The starting design was an antibody Fv that sat against a helix and the following loop near the C-terminus of its target, the thiosulfate sulfurtransferase GlpE from Pseudomonadota. All structures and outcomes here were computed, and none has been checked by experiment.

Target sequence: MGNYKRISVDEVQGIISDDTTVVDVRDPDSYSAGHLENSVLLSNENIHQFIDNTDKSKPVIVYCYRGNSSQDAATFLCDHGFLNVYSMDGGFEDWIANDYKSVVASS

Starting design: VH: QVQLKESGPGLVAPSQSLSITCTVSGFSLTDYSVHWVRQPPGKGLEWLGVILYIGNTYYNSALMSRLSINRDNSKSQVFLKLNSLQTDDTAIYYCARGLKPGLHGLAYWGQGTLVTVSA VL: DIQMTQSPASLSASVGETVTITCRASENVNNRFAWYQHKQGKSPQLLVYNANNLAEGVPSRFSGSGSGTQFSLKINSLQPEDFGSYYCQHFKSGTATFGGGTKLEIK

In silico complex, binder last:
Amino acid sequence: MGNYKRISVDEVQGIISDDTTVVDVRDPDSYSAGHLENSVLLSNENIHQFIDNTDKSKPVIVYCYRGNSSQDAATFLCDHGFLNVYSMDGGFEDWIANDYKSVVASS
Amino acid sequence: QVQLKESGPGLVAPSQSLSITCTVSGFSLTDYSVHWVRQPPGKGLEWLGVILYIGNTYYNSALMSRLSINRDNSKSQVFLKLNSLQTDDTAIYYCARGLKPGLHGLAYWGQGTLVTVSA
Amino acid sequence: DIQMTQSPASLSASVGETVTITCRASENVNNRFAWYQHKQGKSPQLLVYNANNLAEGVPSRFSGSGSGTQFSLKINSLQPEDFGSYYCQHFKSGTATFGGGTKLEIK
């Protein structure tokens, strides 16, 4: 049973560190156009590899466009052993609206 | 050296549209957000809107039906347009640059341009 | 929209006194909050960003404090050049509303 927490963009800004895993569950074109620095694009194609290769004891922040579908992804990660999972309310749209830093994908 | 300068029409008739250009130098519009602020005579500062460094715009809800902000990054210009002018739109209009993304405060301001809305 | 209640609207003080100006936001704005000085005939000047960080070139007699919904600007040992108007401003969800202002006059 997933037991993730919902977290605001402001709280995310305050807790992001090198020990935090940030996961983007939007589409690849959206990720390429702008995403949180050091976030990993997660899809059905790489999710099991991500689960197998990621330290499940460290915080994981999951975000999408508006904060809705990231909750489903957060539940999935909780069900697969992640201990500290957060879904970012407002998603990337709210992150941008509060003028927080984003980067583009390297080509 | 960061500079912003507003250029506007001075005197405009009611019901017409206001267009003001903010010309910037010393930074790229793709790196910093630019805000518009006005001050009516004898009143306080009123935030009008912003164009963020990535191009998104947000507006004062009281004005958003009449207000638009656009930019031309290659010319280093930001544009304010306010439609359906009324006399209480008389004000000094400022453009101002935000701090870098993640910091919140308007660090650099233009000198302002007075716009008078009068028949 | 977020309402900013700034008080007092006007304040009389003597050179050398210490004064405090306050702002209350109708919603939590975290630390996304700034203070400005505005003298007649000049452009506004940023004093404090992110609630408690002094802007470059601003004298150390100015200080900001607070978070969430309650914020204060303190001016120690008023100087003649400190008389003028002061404004608070929040930044939340794309908007950036000013408080109503405080006019600081010489007594």

Binder residues carry the prefix H: (heavy chain) or L: (light chain), and target residues have none. Numbering runs sequentially along each chain, not by an antibody scheme.

In CDR-H2, H:L52, H:I54 and H:N56 gathered around I96, H:Y58 lay against A97, and H:Y53 hydrogen-bonded to the target loop. H:S33 of CDR-H1 bonded to D99, while CDR-H3 ran along N98 to K101. The CDR-L3 backbone bonded to A97 and N98, and CDR-L1 reached D10 on another helix. This design was the first reference, the running best on which each new design was built and against which it was judged.

The first design changed Y to F at position H:53 and gave a predicted loss. The tyrosine had hydrogen-bonded to S102 and to the backbone of Y100 and S102, whereas the variant could not be placed reliably. Phenylalanine lacks only the hydroxyl, which suggested that a polar group mattered beside this loop.

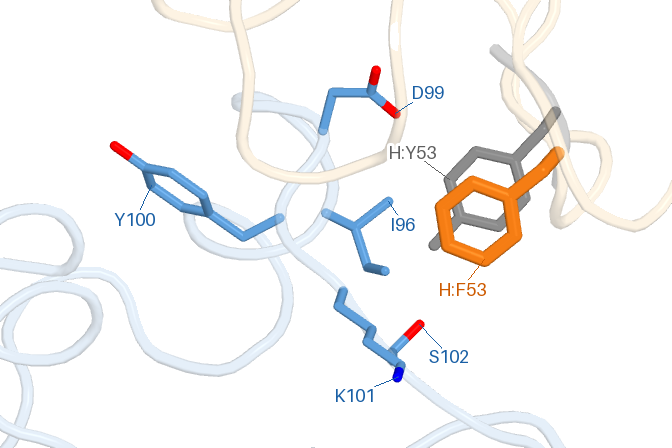
Y to F at position H:53, with the old side chain in gray, the new one in orange, and target residues including Y100 and S102 in blue. The close-ups each come from a single predicted structure, whose polar contacts are dashed; some don't hold up in repeat predictions, and the text doesn't count them.

Pairing H to Q at position H:104 with S to M at position L:93 was predicted to destabilize the complex. The CDR-H3 histidine had bonded to the N98 backbone and rested against Y100, and the serine had bonded to N98 through its main chain. The new binding geometry was uncertain, and neither substitution could be singled out.

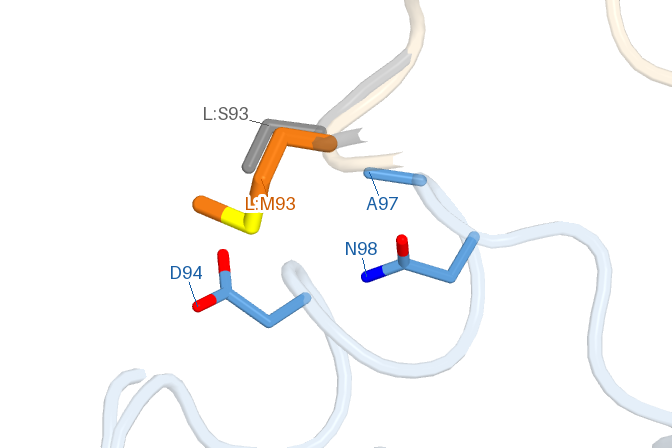
S to M at position L:93, near target D94, A97 and N98.

L to F at position H:52, together with G to L at position H:102, was expected to hurt. H:L52 had fitted against I96 and D99, and H:G102 had shared a backbone hydrogen bond with D99. Larger side chains may have crowded this close approach, though no dependable model showed it.

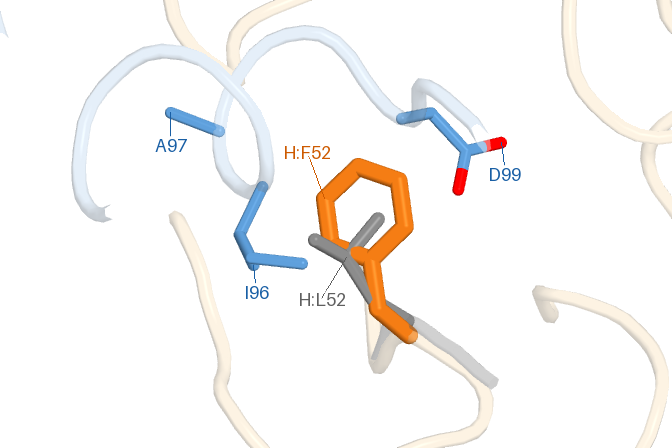
L to F at position H:52, overlaid on the earlier design's pose beside target I96, A97 and D99.

The next design combined N to D at position H:56 with G to N at position L:94, for a predicted loss. H:N56 had leaned on I96, and L:G94 had bonded backbone to backbone with A97. The variant's placement was unresolved, but a charge beside hydrophobic I96 or a less flexible CDR-L3 could have been responsible.

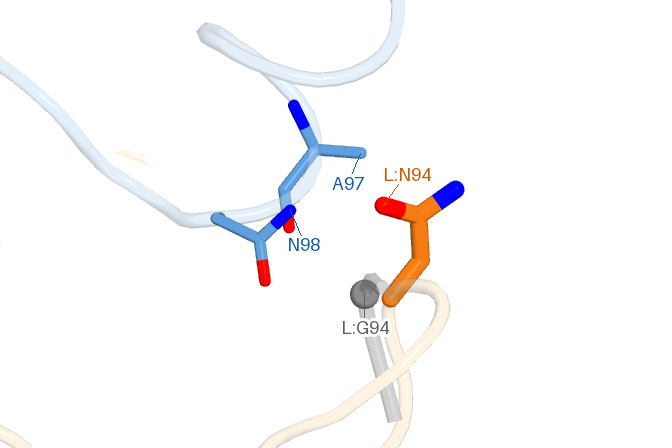
G to N at position L:94, with target A97 and N98.

R to L at position L:32, in CDR-L1, brought a predicted gain and became the reference. The arginine had formed a salt bridge with D10, touched N98 and hydrogen-bonded to Y100. Leucine instead nestled against N98 and Y100, while L:K92 took over the salt bridge and also met N98. H:I54 reached F92, although the bonds from H:S33 to D99 and from H:Y53 to the S102 side chain disappeared. A nonpolar residue probably suited the Y100 ring, with a lysine available to pair with D10.

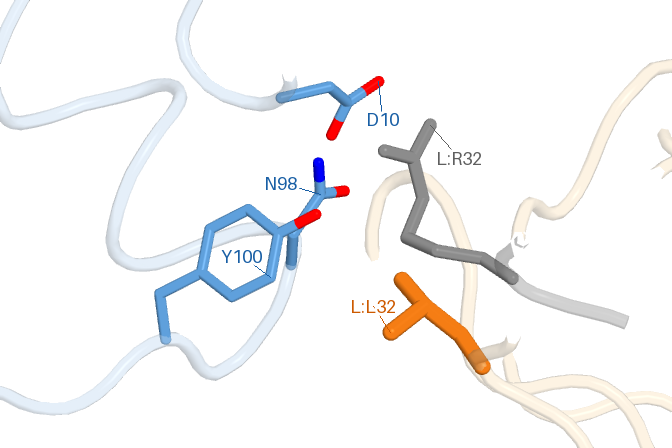
R to L at position L:32, among target D10, N98 and Y100.

H to M at position H:104 and F to R at position L:91 produced a large predicted loss. The histidine had bonded to the N98 backbone, which the methionine side chain could not replicate, and the phenylalanine had only grazed N98. No trustworthy arrangement emerged, so the cost of losing that bond or adding a charge remained conjecture.

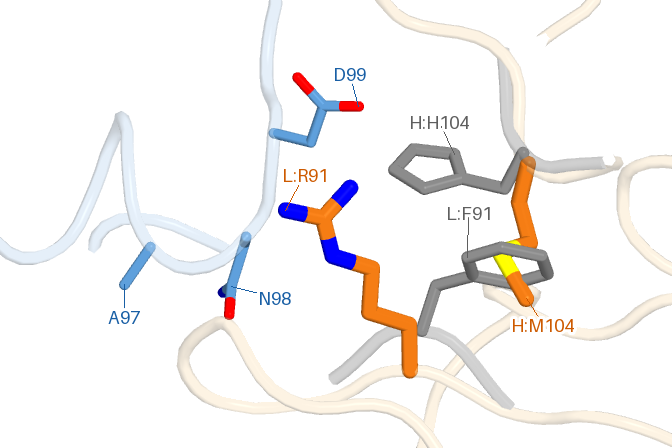
F to R at position L:91 and H to M at position H:104, overlaid on the earlier design's pose near target A97, N98 and D99.

On its own, I to S at position H:54 was predicted to destabilize the complex. The isoleucine had lain against F92. Although the variant's position was uncertain, a small polar serine seemed a poor replacement in that hydrophobic contact.

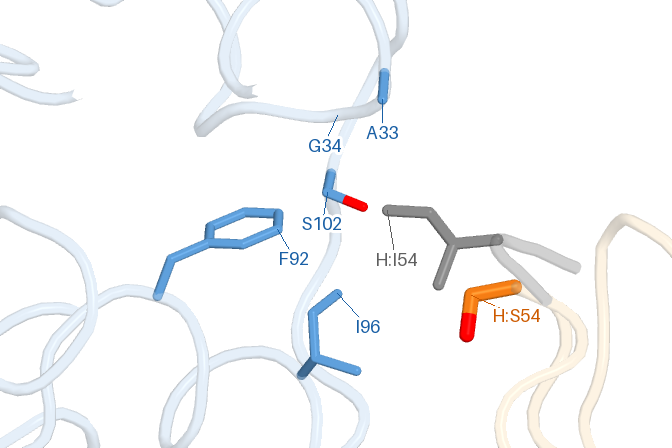
I to S at position H:54, near target F92, I96 and S102.

Y to N at position H:53 plus K to R at position H:100 was predicted to stabilize the complex greatly, and both were carried forward. Asparagine kept the hydrogen bond to the S102 backbone with much less bulk. Its neighbor H:I54 gained contact with S102 and V103, and H:S33 regained its bond to D99. Neither residue at H:100 engaged the target steadily. Removing the ring may have let the loop settle closer, but the substitutions were not tested apart.

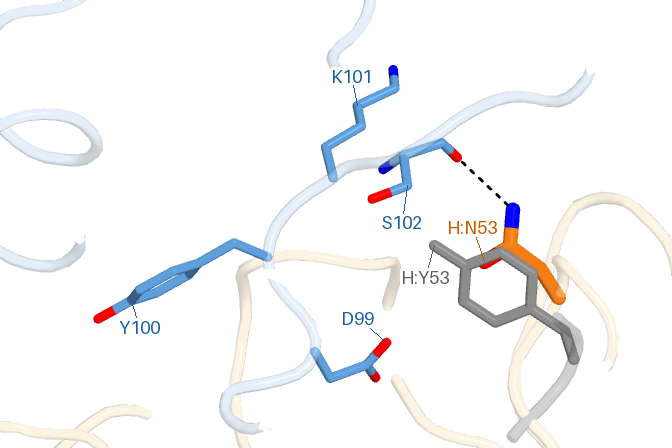
Y to N at position H:53, along the target loop from D99 to S102.

A design with S to G at position H:33 and I to S at position H:54 was expected to hurt badly. In the reference, H:S33 bonded to D99, and H:I54 sat among F92, I96, S102, V103 and V104. Removing both the hydroxyl and the hydrophobic bulk plausibly explained why no convincing complex was modelled.

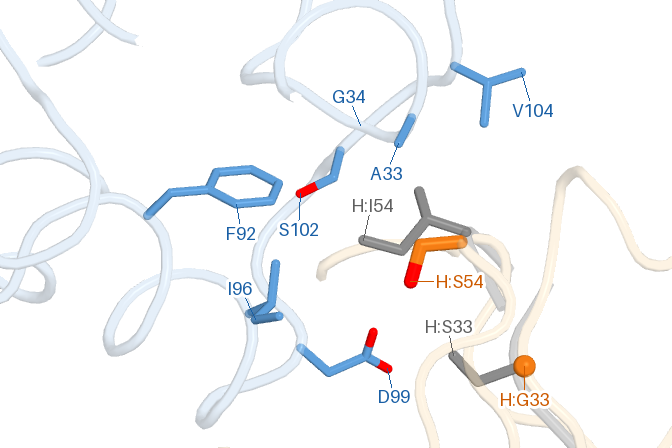
S to G at position H:33 and I to S at position H:54, overlaid on the earlier design's pose with target F92, I96, D99 and V104.

Changing Y to H at position H:58 and P to R at position H:101 led to a large predicted loss. Histidine only skimmed I96 and A97, which tyrosine had covered. Arginine kept proline's contact with K101 but brought like charges together, probably at a cost. The H:G102 backbone bond to D99 also vanished, as did contacts of H:I54 with V103 and L:F91 with N98.

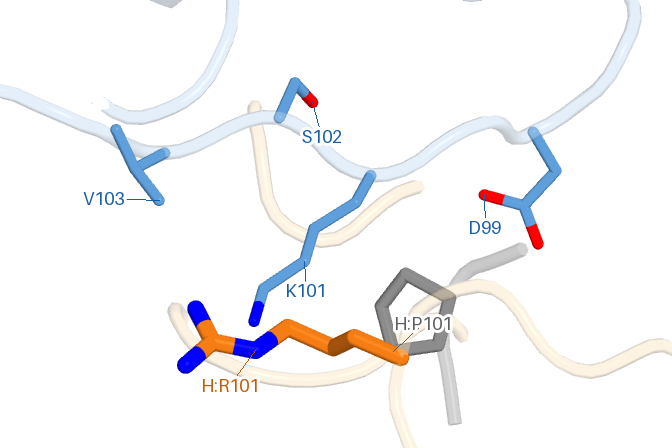
P to R at position H:101, near target D99, K101, S102 and V103.

I to H at position H:54 with S to D at position L:93 was predicted to destabilize the complex severely. Of the patch that isoleucine had occupied, histidine reached only I96. Aspartate preserved the main-chain bond to N98 but not the one to A97, and H:S33 and H:N53 lost their hydrogen bonds. A flat, polar ring may have fitted the patch poorly.

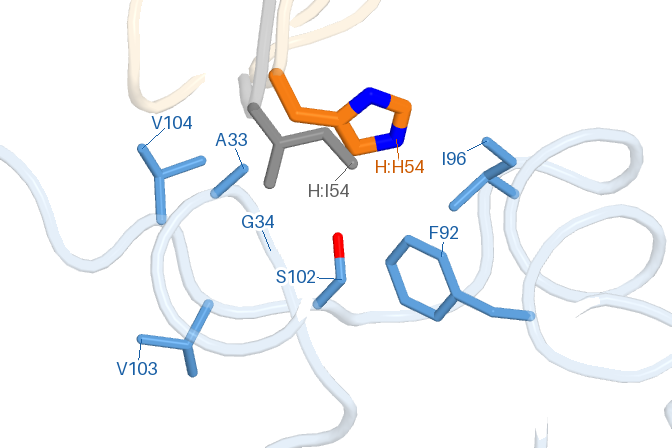
I to H at position H:54, with target F92, I96 and S102 to V104.

N to A at position H:56 and L to T at position L:32 were together expected to hurt. Alanine hardly reached I96, while threonine left N98 and only brushed Y100. L:K92 gained a hydrogen bond to N98, but the H:S33 bond to D99 and some packing elsewhere were lost. The shorter side chains apparently covered too little surface.

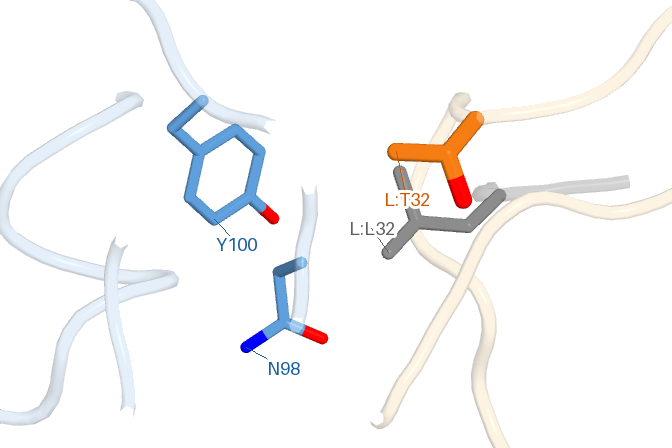
L to T at position L:32, beside target N98 and Y100.

P to G at position H:101, combined with F to M at position L:91, yielded a predicted gain, and this design became the reference. Proline had rested on K101, and phenylalanine on N98 and D99. Glycine made only glancing contact with D99 and K101, as did methionine with N98. H:I54 also lost V103, and L:S93 its backbone bond to A97. The contacts did not explain the gain.

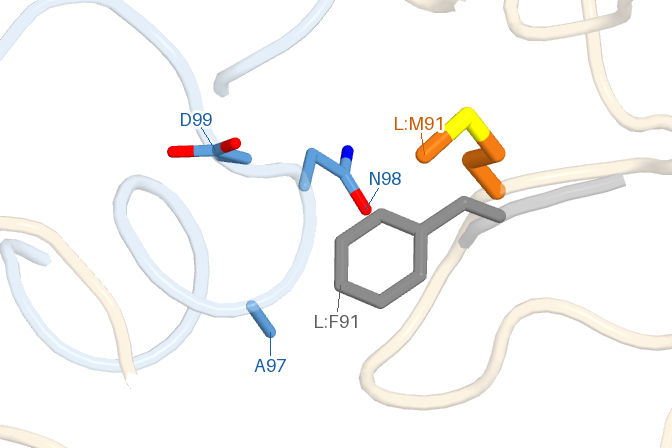
F to M at position L:91, near target A97, N98 and D99.

L to I at position H:52 and I to L at position H:54 came out as a predicted loss. H:I52 kept I96 but lost D99, and H:L54 met G34 and F92 while giving up I96, S102 and V104. H:N56 also left I96, although L:N30 gained contact with D10. Since these residues are isomers, branching probably mattered beyond hydrophobicity alone.

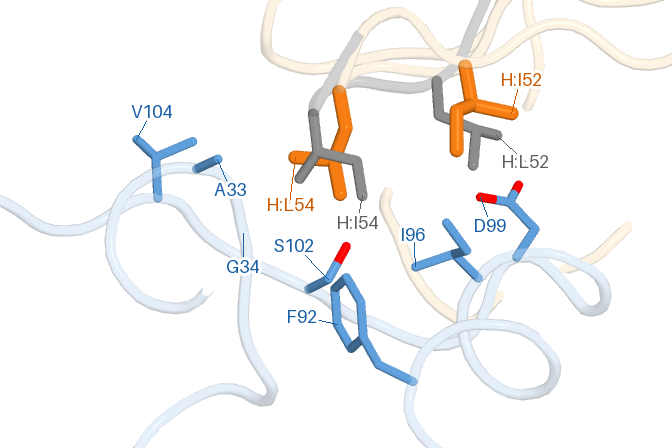
L to I at position H:52 and I to L at position H:54, among target G34, F92, I96 and D99.

With G to N at position H:102 and H to N at position H:104, the complex was predicted to be strongly destabilized. H:N102 touched Q13, Y100 and K101 and bonded to the K101 backbone, but glycine's bond to D99 was gone. H:N104 kept none of histidine's hold on N98 and Y100, and H:R100 came near the like-charged K101. The new contacts seemingly could not replace the original CDR-H3 fit.

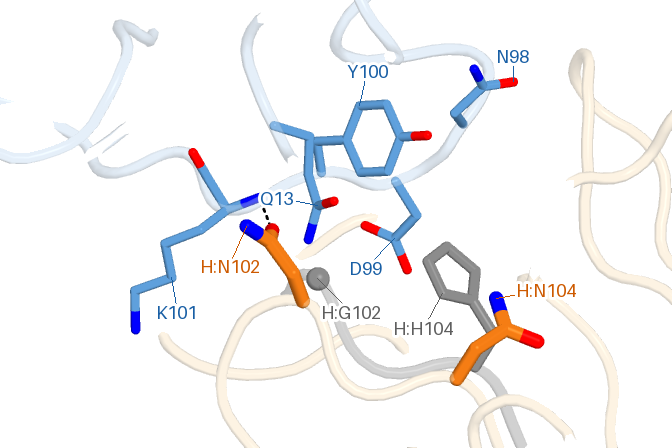
G to N at position H:102 and H to N at position H:104, with target Q13 and N98 to K101.

L to H at position H:52 alongside M to V at position L:91 was expected to hurt greatly. Histidine stayed against D99 but traded leucine's nonpolar contact with I96 for a hydrogen bond to its backbone. Valine lost methionine's faint touch on N98. Uncovering I96 may have been costly, though the paired change left that open.

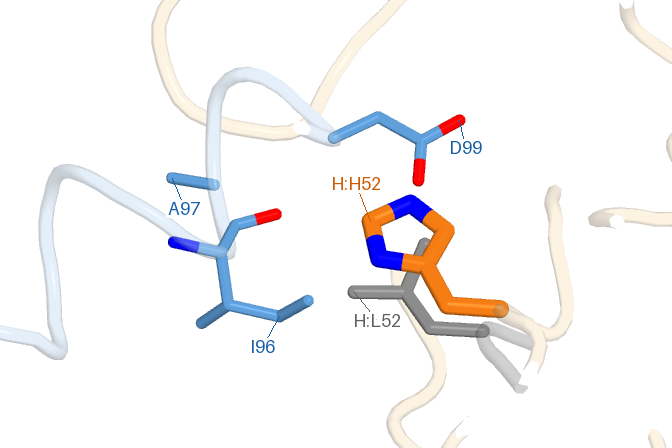
L to H at position H:52, beside target I96, A97 and D99.

The best design overall carried Y to N at position H:53, K to R at position H:100, P to G at position H:101, R to L at position L:32 and F to M at position L:91. It showed a large predicted gain over the start, and its interface was modelled with confidence.

Final design: VH: QVQLKESGPGLVAPSQSLSITCTVSGFSLTDYSVHWVRQPPGKGLEWLGVILNIGNTYYNSALMSRLSINRDNSKSQVFLKLNSLQTDDTAIYYCARGLRGGLHGLAYWGQGTLVTVSA VL: DIQMTQSPASLSASVGETVTITCRASENVNNLFAWYQHKQGKSPQLLVYNANNLAEGVPSRFSGSGSGTQFSLKINSLQPEDFGSYYCQHMKSGTATFGGGTKLEIK

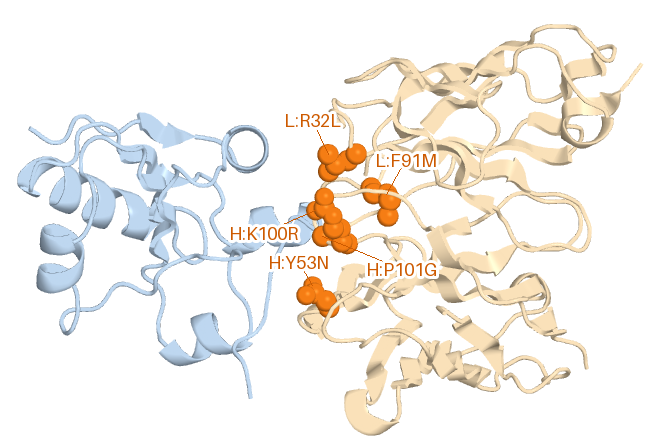
The whole final complex, with the target in pale blue, the binder in pale orange and the side chains that differ from the start as orange spheres.

The predictions favored a binder that covered the target's hydrophobic patch and hydrogen-bonded to the backbone beside it. The cover came from aliphatic side chains of the right shape, H:L52 on I96 and H:I54 among F92, I96 and V104, flanked by H:N56 and H:Y58. The bonds came from compact, polar H:N53 and H:S33, from H:H104, and from the main chain of H:G102, L:S93 and L:G94. Leucine was preferred at L:32 against N98 and Y100, leaving D10 to L:K92 and L:N30.

The predictions disfavored polar residues at H:54, rings at H:52, a side chain unable to hydrogen-bond at H:53, positive charge close to K101, and replacement of H:H104 or the glycines at H:102 and L:94. Most of these lessons came from paired substitutions, and only those at H:53, H:54 and L:32 had support from single changes.